The target is a phosphopantetheine-binding protein from an unclassified Streptomyces, possibly a single domain of it. Its site combines hydrophobic helical side chains with acidic residues and polar loops.

Target sequence: MSETLSRGPKAGSTEEVQQLTLEWVAELLEDPQAGPDDNFLDLGGHSMLALQLSQRAKDRFGAEYDIKVLFEGSIAEAGADLAARTTIS

The starting binder is a nanobody, numbered sequentially along its chain: QVQLVESGGGSAQPGGSLRLSCAVSGSTENIIVSGWFRQAPGKQRELVARIMSGSGKTNYADSVKGRFTISRDNGWNTVYLQSNSLKPEDSAVYYCNVIQLITDENGVEDYWGQGTQVTVSS

This is the structural model for those sequences.
């Protein structure tokens, strides 16, 4: 049965998206102390890691982070912004 | 497409000041972050200061807070680091960095200068 297309990226709840965002940031930066109120760039993030983070989001949820939000806001804000865009589709 | 040229480095006494400049040229549309990093021998490159082009919000490493100030000129093509109350620990190569948002709104490109040496005598 052709279930592959029906099992593509899925919208996530805001809480789920924020939790995965935090986990991915912690993994990519190798900083298990990363928290939801931290800023990606302040923790040592940079453009290549931002693109890797967005690729994970695209693969899982079918949407990318807004880079301005990711760079200027908290990890929680970046996740919430992503979640809002996935529920619109 | 973006070129960065640092200047203003050199030698200073402890307690002295230097003003670093980074001239930004080329295709400078959509530069969203500008900053200064530094790298001392045997250490990893670390953030010193950054400034957001839109909001003007700044951020500083704890080791330089209250002593260093990042700014941009009114023409938006030069980024400065005013480095006051210099310490021997501030000795490093200082690099200018900008982040440009690329077409289709979510691509990014980093640009780096070649670096300028700051040496504070002990």
């Amino acid at each position: 049965m052709s279930e592959t297309l029906s099992r593509g990226p899925k919208a996530g709840s805001t809480e789920e998206v924020q939790q995965l965002t935090l986990e991915w940031v912690a993994e990519l930066l190798e900083d298990p102390q990363a928290g939801p109120d931290d800023n990606f760039l302040d923790l040592g993030g940079h453009s290549m890691l931002a693109l890797q983070l967005s690729q994970r989001a695209k693969d899982r949820f079918g949407a990318e982070y807004d880079i301005k939000v990711l760079f200027e806001g908290s990890i929680a804000e970046a996740g919430a912004d992503l979640a809002a865009r996935t529920t619109i589709s | 497409q973006v070129q960065l040229v640092e200047s203003g480095g050199g030698s200073a006494q402890p307690g002295g000041s230097l003003r670093l400049s980074c001239a930004v040229s080329g295709s400078t549309e959509n530069i969203i972050v500008s900053g200064w990093f530094r790298q001392a021998p045997g250490k990893q490159r670390e953030l010193v200061a950054r400034i957001m082009s839109g909001s003007g919000k700044t951020n500083y490493a704890d080791s330089v807070k209250g002593r260093f100030t990042i700014s941009r000129d009114n023409g938006w093509n030069t980024v400065y680091l005013q480095s006051n109350s210099l310490k021997p620990e501030d000795s490093a190569v200082y690099y200018c960095n900008v982040i440009q948002l690329i077409t289709d709104e979510n691509g990014v490109e980093d640009y780096w200068g070649q670096g300028t040496q700051v040496t504070v005598s002990s």

All structures and binding outcomes here are computed estimates, and none has been measured. On the target, L41, L51, I67 and F71 offer nonpolar surface, while D42, E64 and E72 carry negative charge. Each step is compared with the parent, the best design so far.

The first replacement, D110I, removes a CDR3 aspartate that hydrogen-bonds to target S47. Predicted affinity is far lower, and no reliable pose emerges. Isoleucine cannot accept a hydrogen bond from the serine hydroxyl, a likely cause.

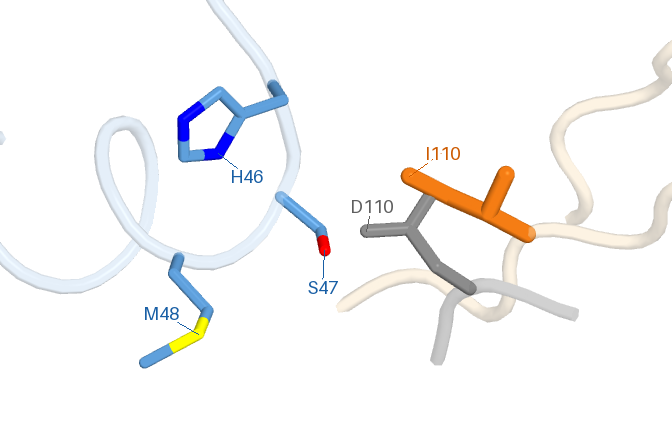
D110I beside target H46, S47 and M48, with the old side chain gray, the new one orange and target residues blue. Dashes in these pictures mark polar contacts in a single prediction; some don't hold up in repeat predictions, and the text doesn't count them.

T28I/M52R changes a CDR1 threonine with no steady contact and a CDR2 methionine lying against target L41 and E72. Predicted affinity is much higher, and this design becomes the parent. I28 stays off the interface. R52 keeps the packing and adds a salt bridge to target D42 and hydrogen bonds to N39 and the F71 backbone. Binder R50 and N59 give up their bonds to D42, but R50 gains the target G45 backbone, and binder G54 and S55 bond to E72. Arginine's long stem and charged tip probably suit this partly oily, partly acidic patch, although the two replacements are not separated.

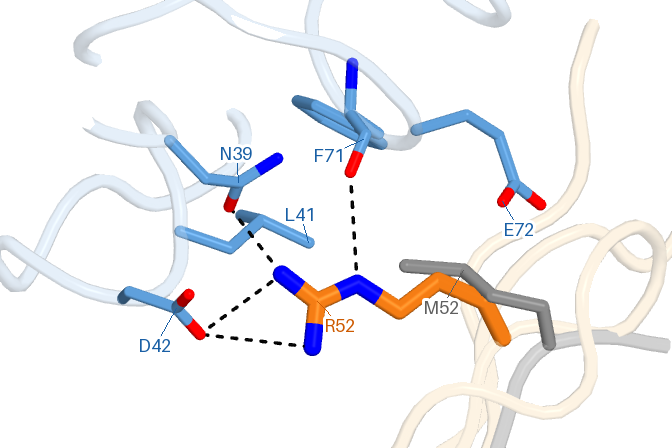
M52R among target N39, L41, D42, F71 and E72.

I99V shortens a CDR3 side chain resting on target F71. Predicted affinity is about the same, and the parent stays. Valine only grazes target S47 and F71, so close packing here seems dispensable.

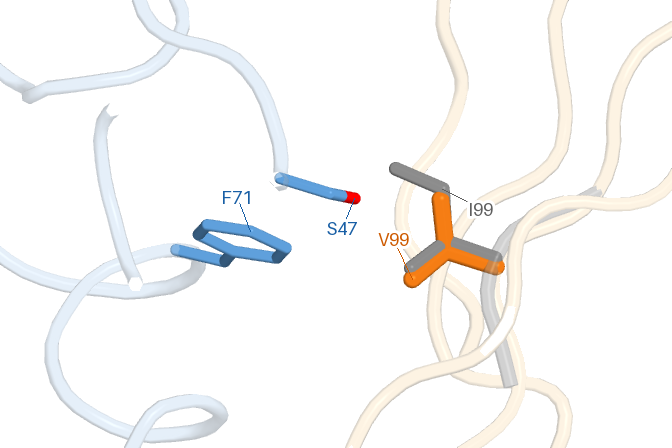
I99V with target S47 and F71.

In CDR1, V33A trims a valine that sits against target L41 and F71. The result is far lower predicted affinity. Alanine scarcely reaches L41, the pose shifts, and binder R52, G54 and S55 lose contacts with target E72. The valine may seat the neighboring CDR2 loop as well as cover hydrophobic surface.

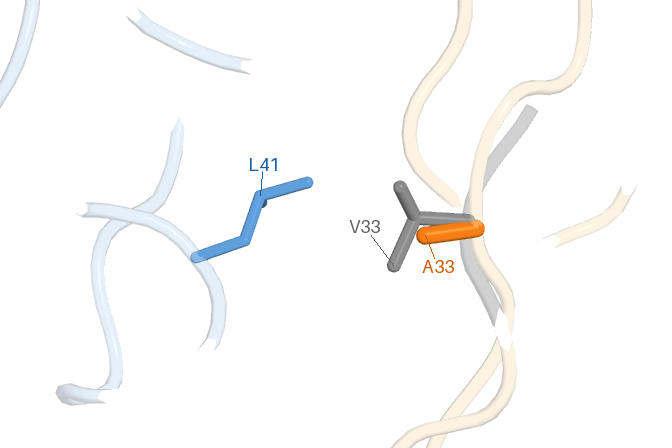
V33A near target L41, with the old binder laid onto the new pose.

R52E reverses the charge of the residue linking target N39, L41, D42, F71 and E72. Predicted affinity is much lower, with no dependable pose. Glutamate cannot donate arginine's hydrogen bonds and is probably repelled by target D42 and E72.

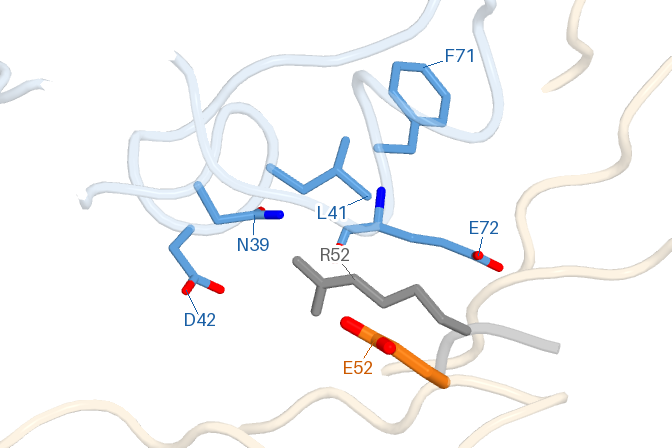
R52E with target N39, L41, D42, F71 and E72.

K57L replaces a CDR2 lysine that forms a salt bridge with target D42. This design has lower predicted affinity. Leucine merely brushes target E72, and binder R50 loses its bond to the G45 backbone. Positive charge appears useful beside this acidic patch.

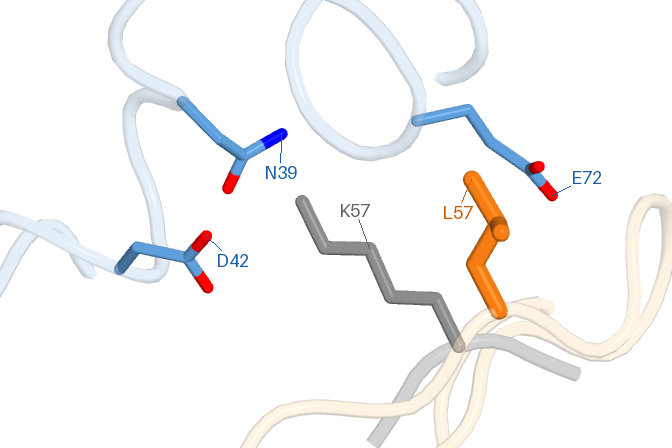
K57L near target N39, D42 and E72.

R50W/G54R alters two CDR2 residues: an arginine bonded to the backbone of target L41 and G45, and a glycine whose backbone bonds to target E72. Predicted affinity is far lower. In a shifted pose, W50 leans on target D42, R54 finds no steady partner, and binder S55 lets go of E72. The lost hydrogen bonds are a plausible cause, but either replacement could be responsible.

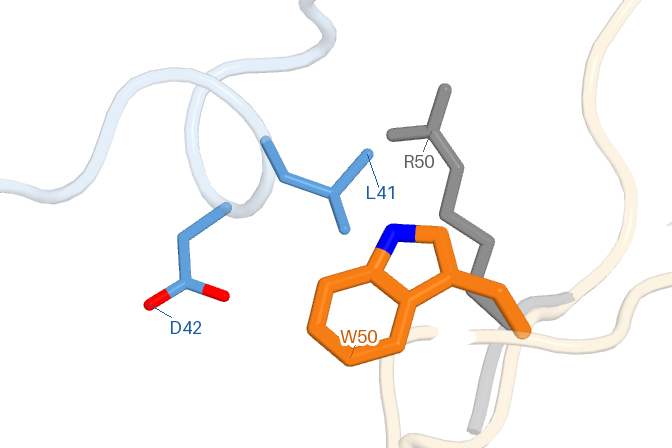
R50W with target L41 and D42, the old binder laid onto the new pose.

G54D/L101Y changes the same glycine and a CDR3 leucine lying on target I67. Predicted affinity comes out lower. Y101 meets target K68 and bonds to E72, but D54 has no lasting contact, the pose moves, and binder R52 loses its packing. Repulsion between D54 and target E72 may contribute, as may the larger ring.

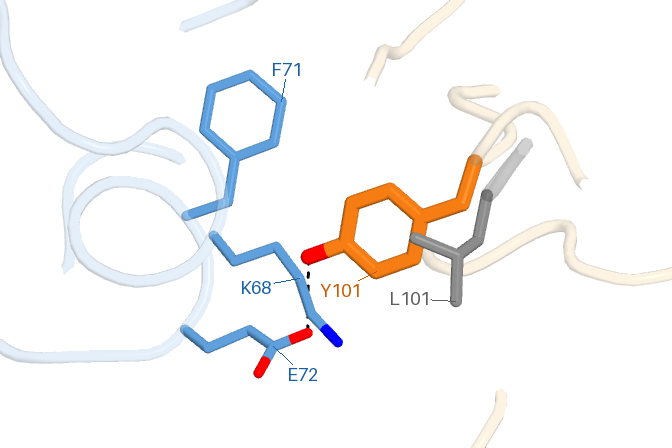
L101Y with target K68, F71 and E72, the old binder laid onto the new pose.

G54Y again replaces the glycine bonded to target E72. Predicted affinity is essentially unchanged, so the parent is kept. Tyrosine preserves the backbone bond and lies against target K68 and E72. Bulk alone is evidently tolerated here, though the added packing brings no clear benefit.

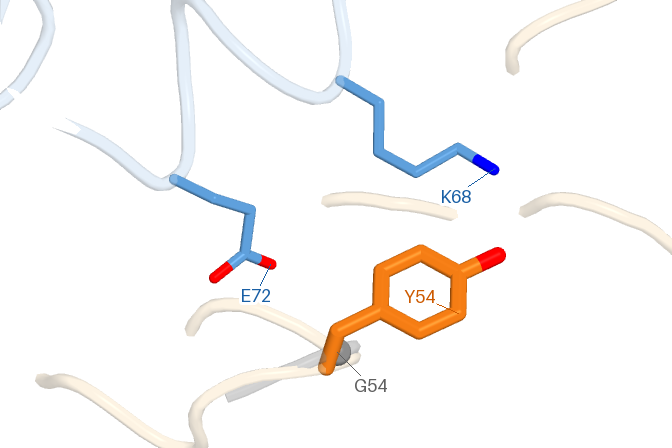
G54Y beside target K68 and E72.

G107T adds a side chain where CDR3 just skims target L51. Predicted affinity is higher, making this the new parent. Threonine touches L51 just as lightly; binder N59 gains packing on target D42, while binder V108 loses L51. These contacts do not explain the gain, though threonine might stiffen the loop.

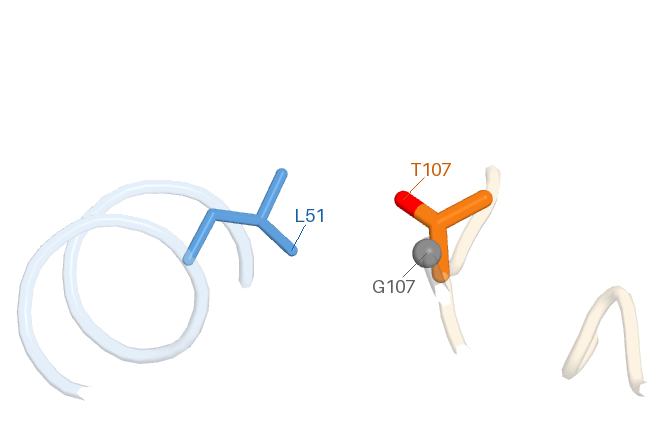
G107T near target L51.

R50K/G54R changes the arginine holding the target L41 and G45 backbone, along with the glycine at target E72. Much lower predicted affinity follows. K50 keeps the L41 bond and forms a salt bridge with target D42 but misses G45. R54 hardly reaches E72, and binder S55 loses its bonds there. Keeping the charge at position 50 is not enough in this pair, but both designs lacking R50 also carry G54R, so the cause remains open.

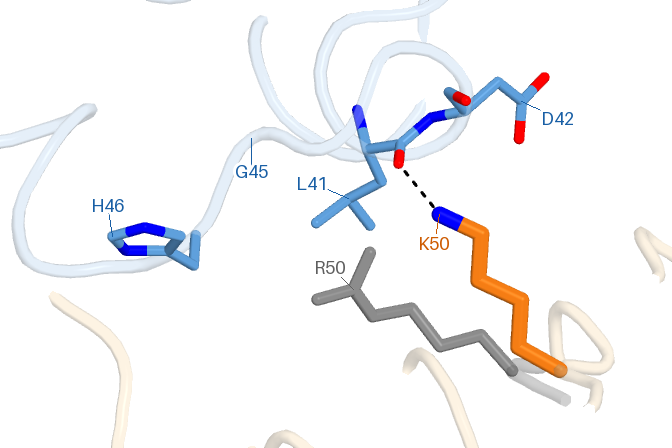
R50K among target L41, D42, G45 and H46.

I32L/Q100K replaces a CDR1 isoleucine on target F71 and a CDR3 glutamine with no steady partner. Predicted affinity holds level, and neither is carried forward. L32 spreads over target I67, K68 and F71, while K100 remains unengaged. Losses of packing at binder R50 and N59 may offset the wider contact.

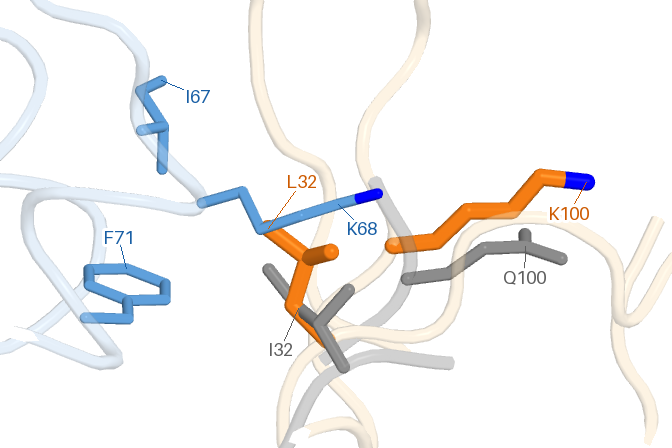
I32L/Q100K, with target I67, K68 and F71.

V33I/G54Y enlarges the valine on target L41 and F71 and the glycine bonded to target E72. Here predicted affinity is far lower. I33 retains both partners and Y54 meets target K68, but the backbones of binder residues 54 and 55 lose E72, and binder N106 loses target E64. Since G54Y alone was neutral in an earlier parent, isoleucine or the combination is suspect. Given V33A, position 33 seems to need a closely matched size.

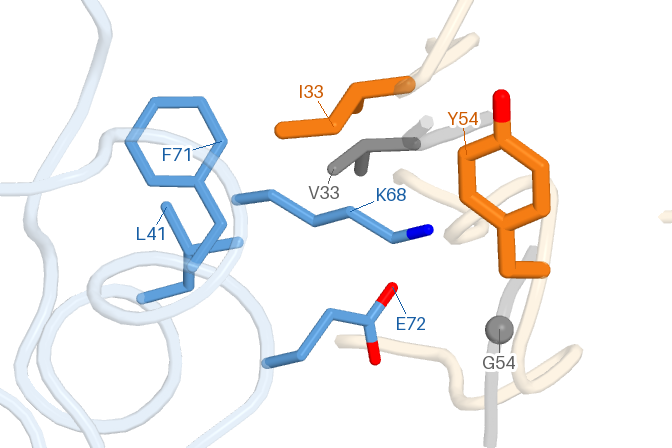
V33I/G54Y with target L41, K68, F71 and E72.

L101Y, on its own, replaces a leucine that in this parent lightly touches target I67 and K68. Predicted affinity is lower. Tyrosine packs against both, so the contacts do not account for the loss. The replacement may also have contributed to the decline with G54D/L101Y.

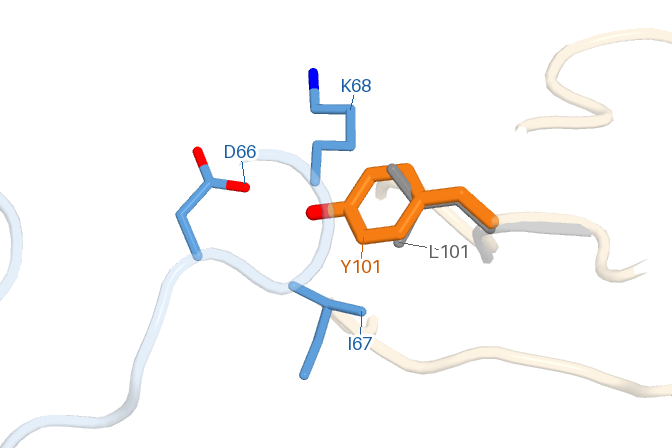
L101Y beside target D66, I67 and K68.

D110R exchanges the aspartate bonded to target S47 for a long, positive side chain. Predicted affinity is much lower, and the model settles on no convincing pose. Like isoleucine, arginine lacks a side-chain acceptor, suggesting that this spot needs a small group able to receive the serine's hydrogen bond.

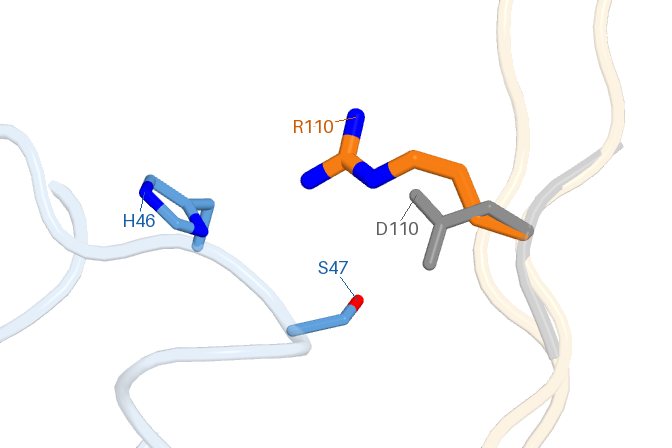
D110R near target H46 and S47, with the variant laid onto the earlier design's pose.

E105Y changes a CDR3 glutamate in faint contact with target E64. There is no appreciable difference in predicted affinity, and the parent stands. Tyrosine makes no steady contact, consistent with a peripheral position.

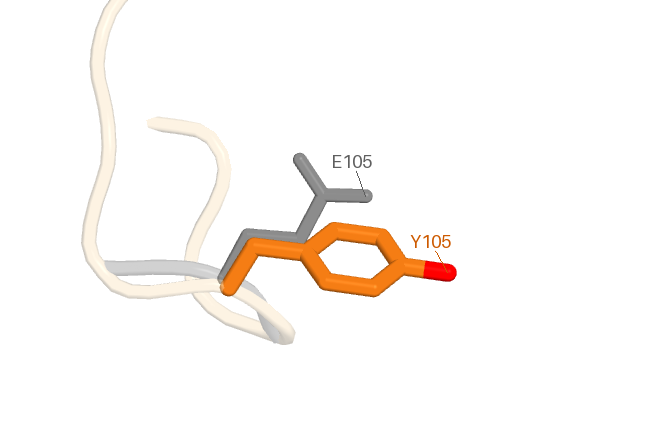
E105Y, with no target residue close enough to be drawn.

V108P replaces a CDR3 valine that in this parent rests on target S47. Predicted affinity is higher, and the replacement is kept. Proline contacts target S47, L51, I67 and F71, and binder N106 gains packing on target E64 and I67. The compact ring probably fits this hydrophobic patch while restraining the loop.

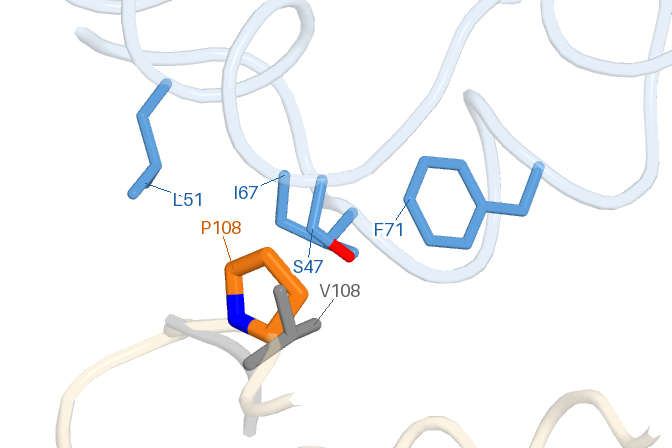
V108P among target S47, L51, I67 and F71.

I32L/P108V changes the isoleucine on target F71 and reverts the proline spanning target S47, L51, I67 and F71. Predicted affinity is lower than the parent's. L32 again reaches I67 and K68, but V108 misses F71, and binder N106 loses its packing and its bond to the target I67 backbone. Because I32L appeared in a neutral pair earlier, losing proline is the likelier cause.

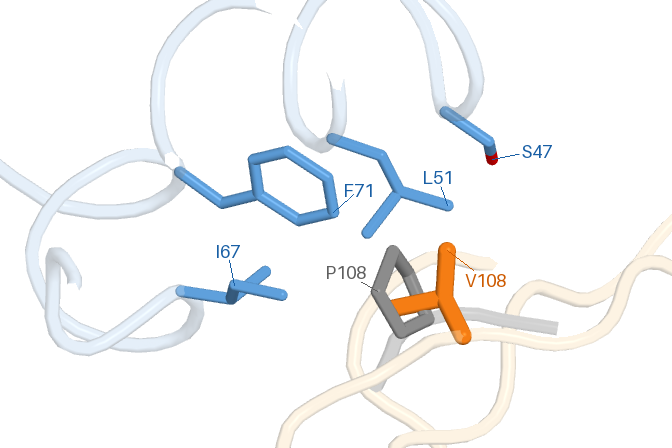
P108V with target S47, L51, I67 and F71.

The best design carries T28I/M52R/G107T/V108P, with a confidently modelled interface and far higher predicted affinity than the start.

Final sequence: QVQLVESGGGSAQPGGSLRLSCAVSGSIENIIVSGWFRQAPGKQRELVARIRSGSGKTNYADSVKGRFTISRDNGWNTVYLQSNSLKPEDSAVYYCNVIQLITDENTPEDYWGQGTQVTVSS

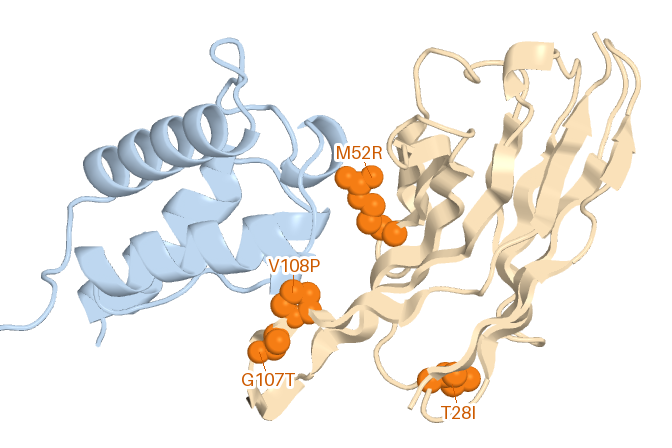
The final complex, with the target pale blue, the binder pale orange and side chains that differ from the start as orange spheres.

For this target, the predictions favor positive charge and hydrogen-bond donors facing the patch around D42 and E72. Binder R52 is central, supported by K57 and probably R50, while the backbone at positions 54 and 55 holds target E72. The hydrophobic surface favors compact side chains: valine at binder position 33 against target L41 and F71, and proline at 108 against L51, I67 and F71. Aspartate is preferred at 110 for target S47, binder N106 links the target's E64 to I67 stretch, and threonine helps at 107 for reasons the contacts leave unclear.

The predictions argue against negative charge at binder position 52, resizing 33, tyrosine at 101, and hydrophobic or positive replacements at 110. Additional contact is a poor guide by itself, especially when it comes with the loss of CDR2's hydrogen bonds to target E72.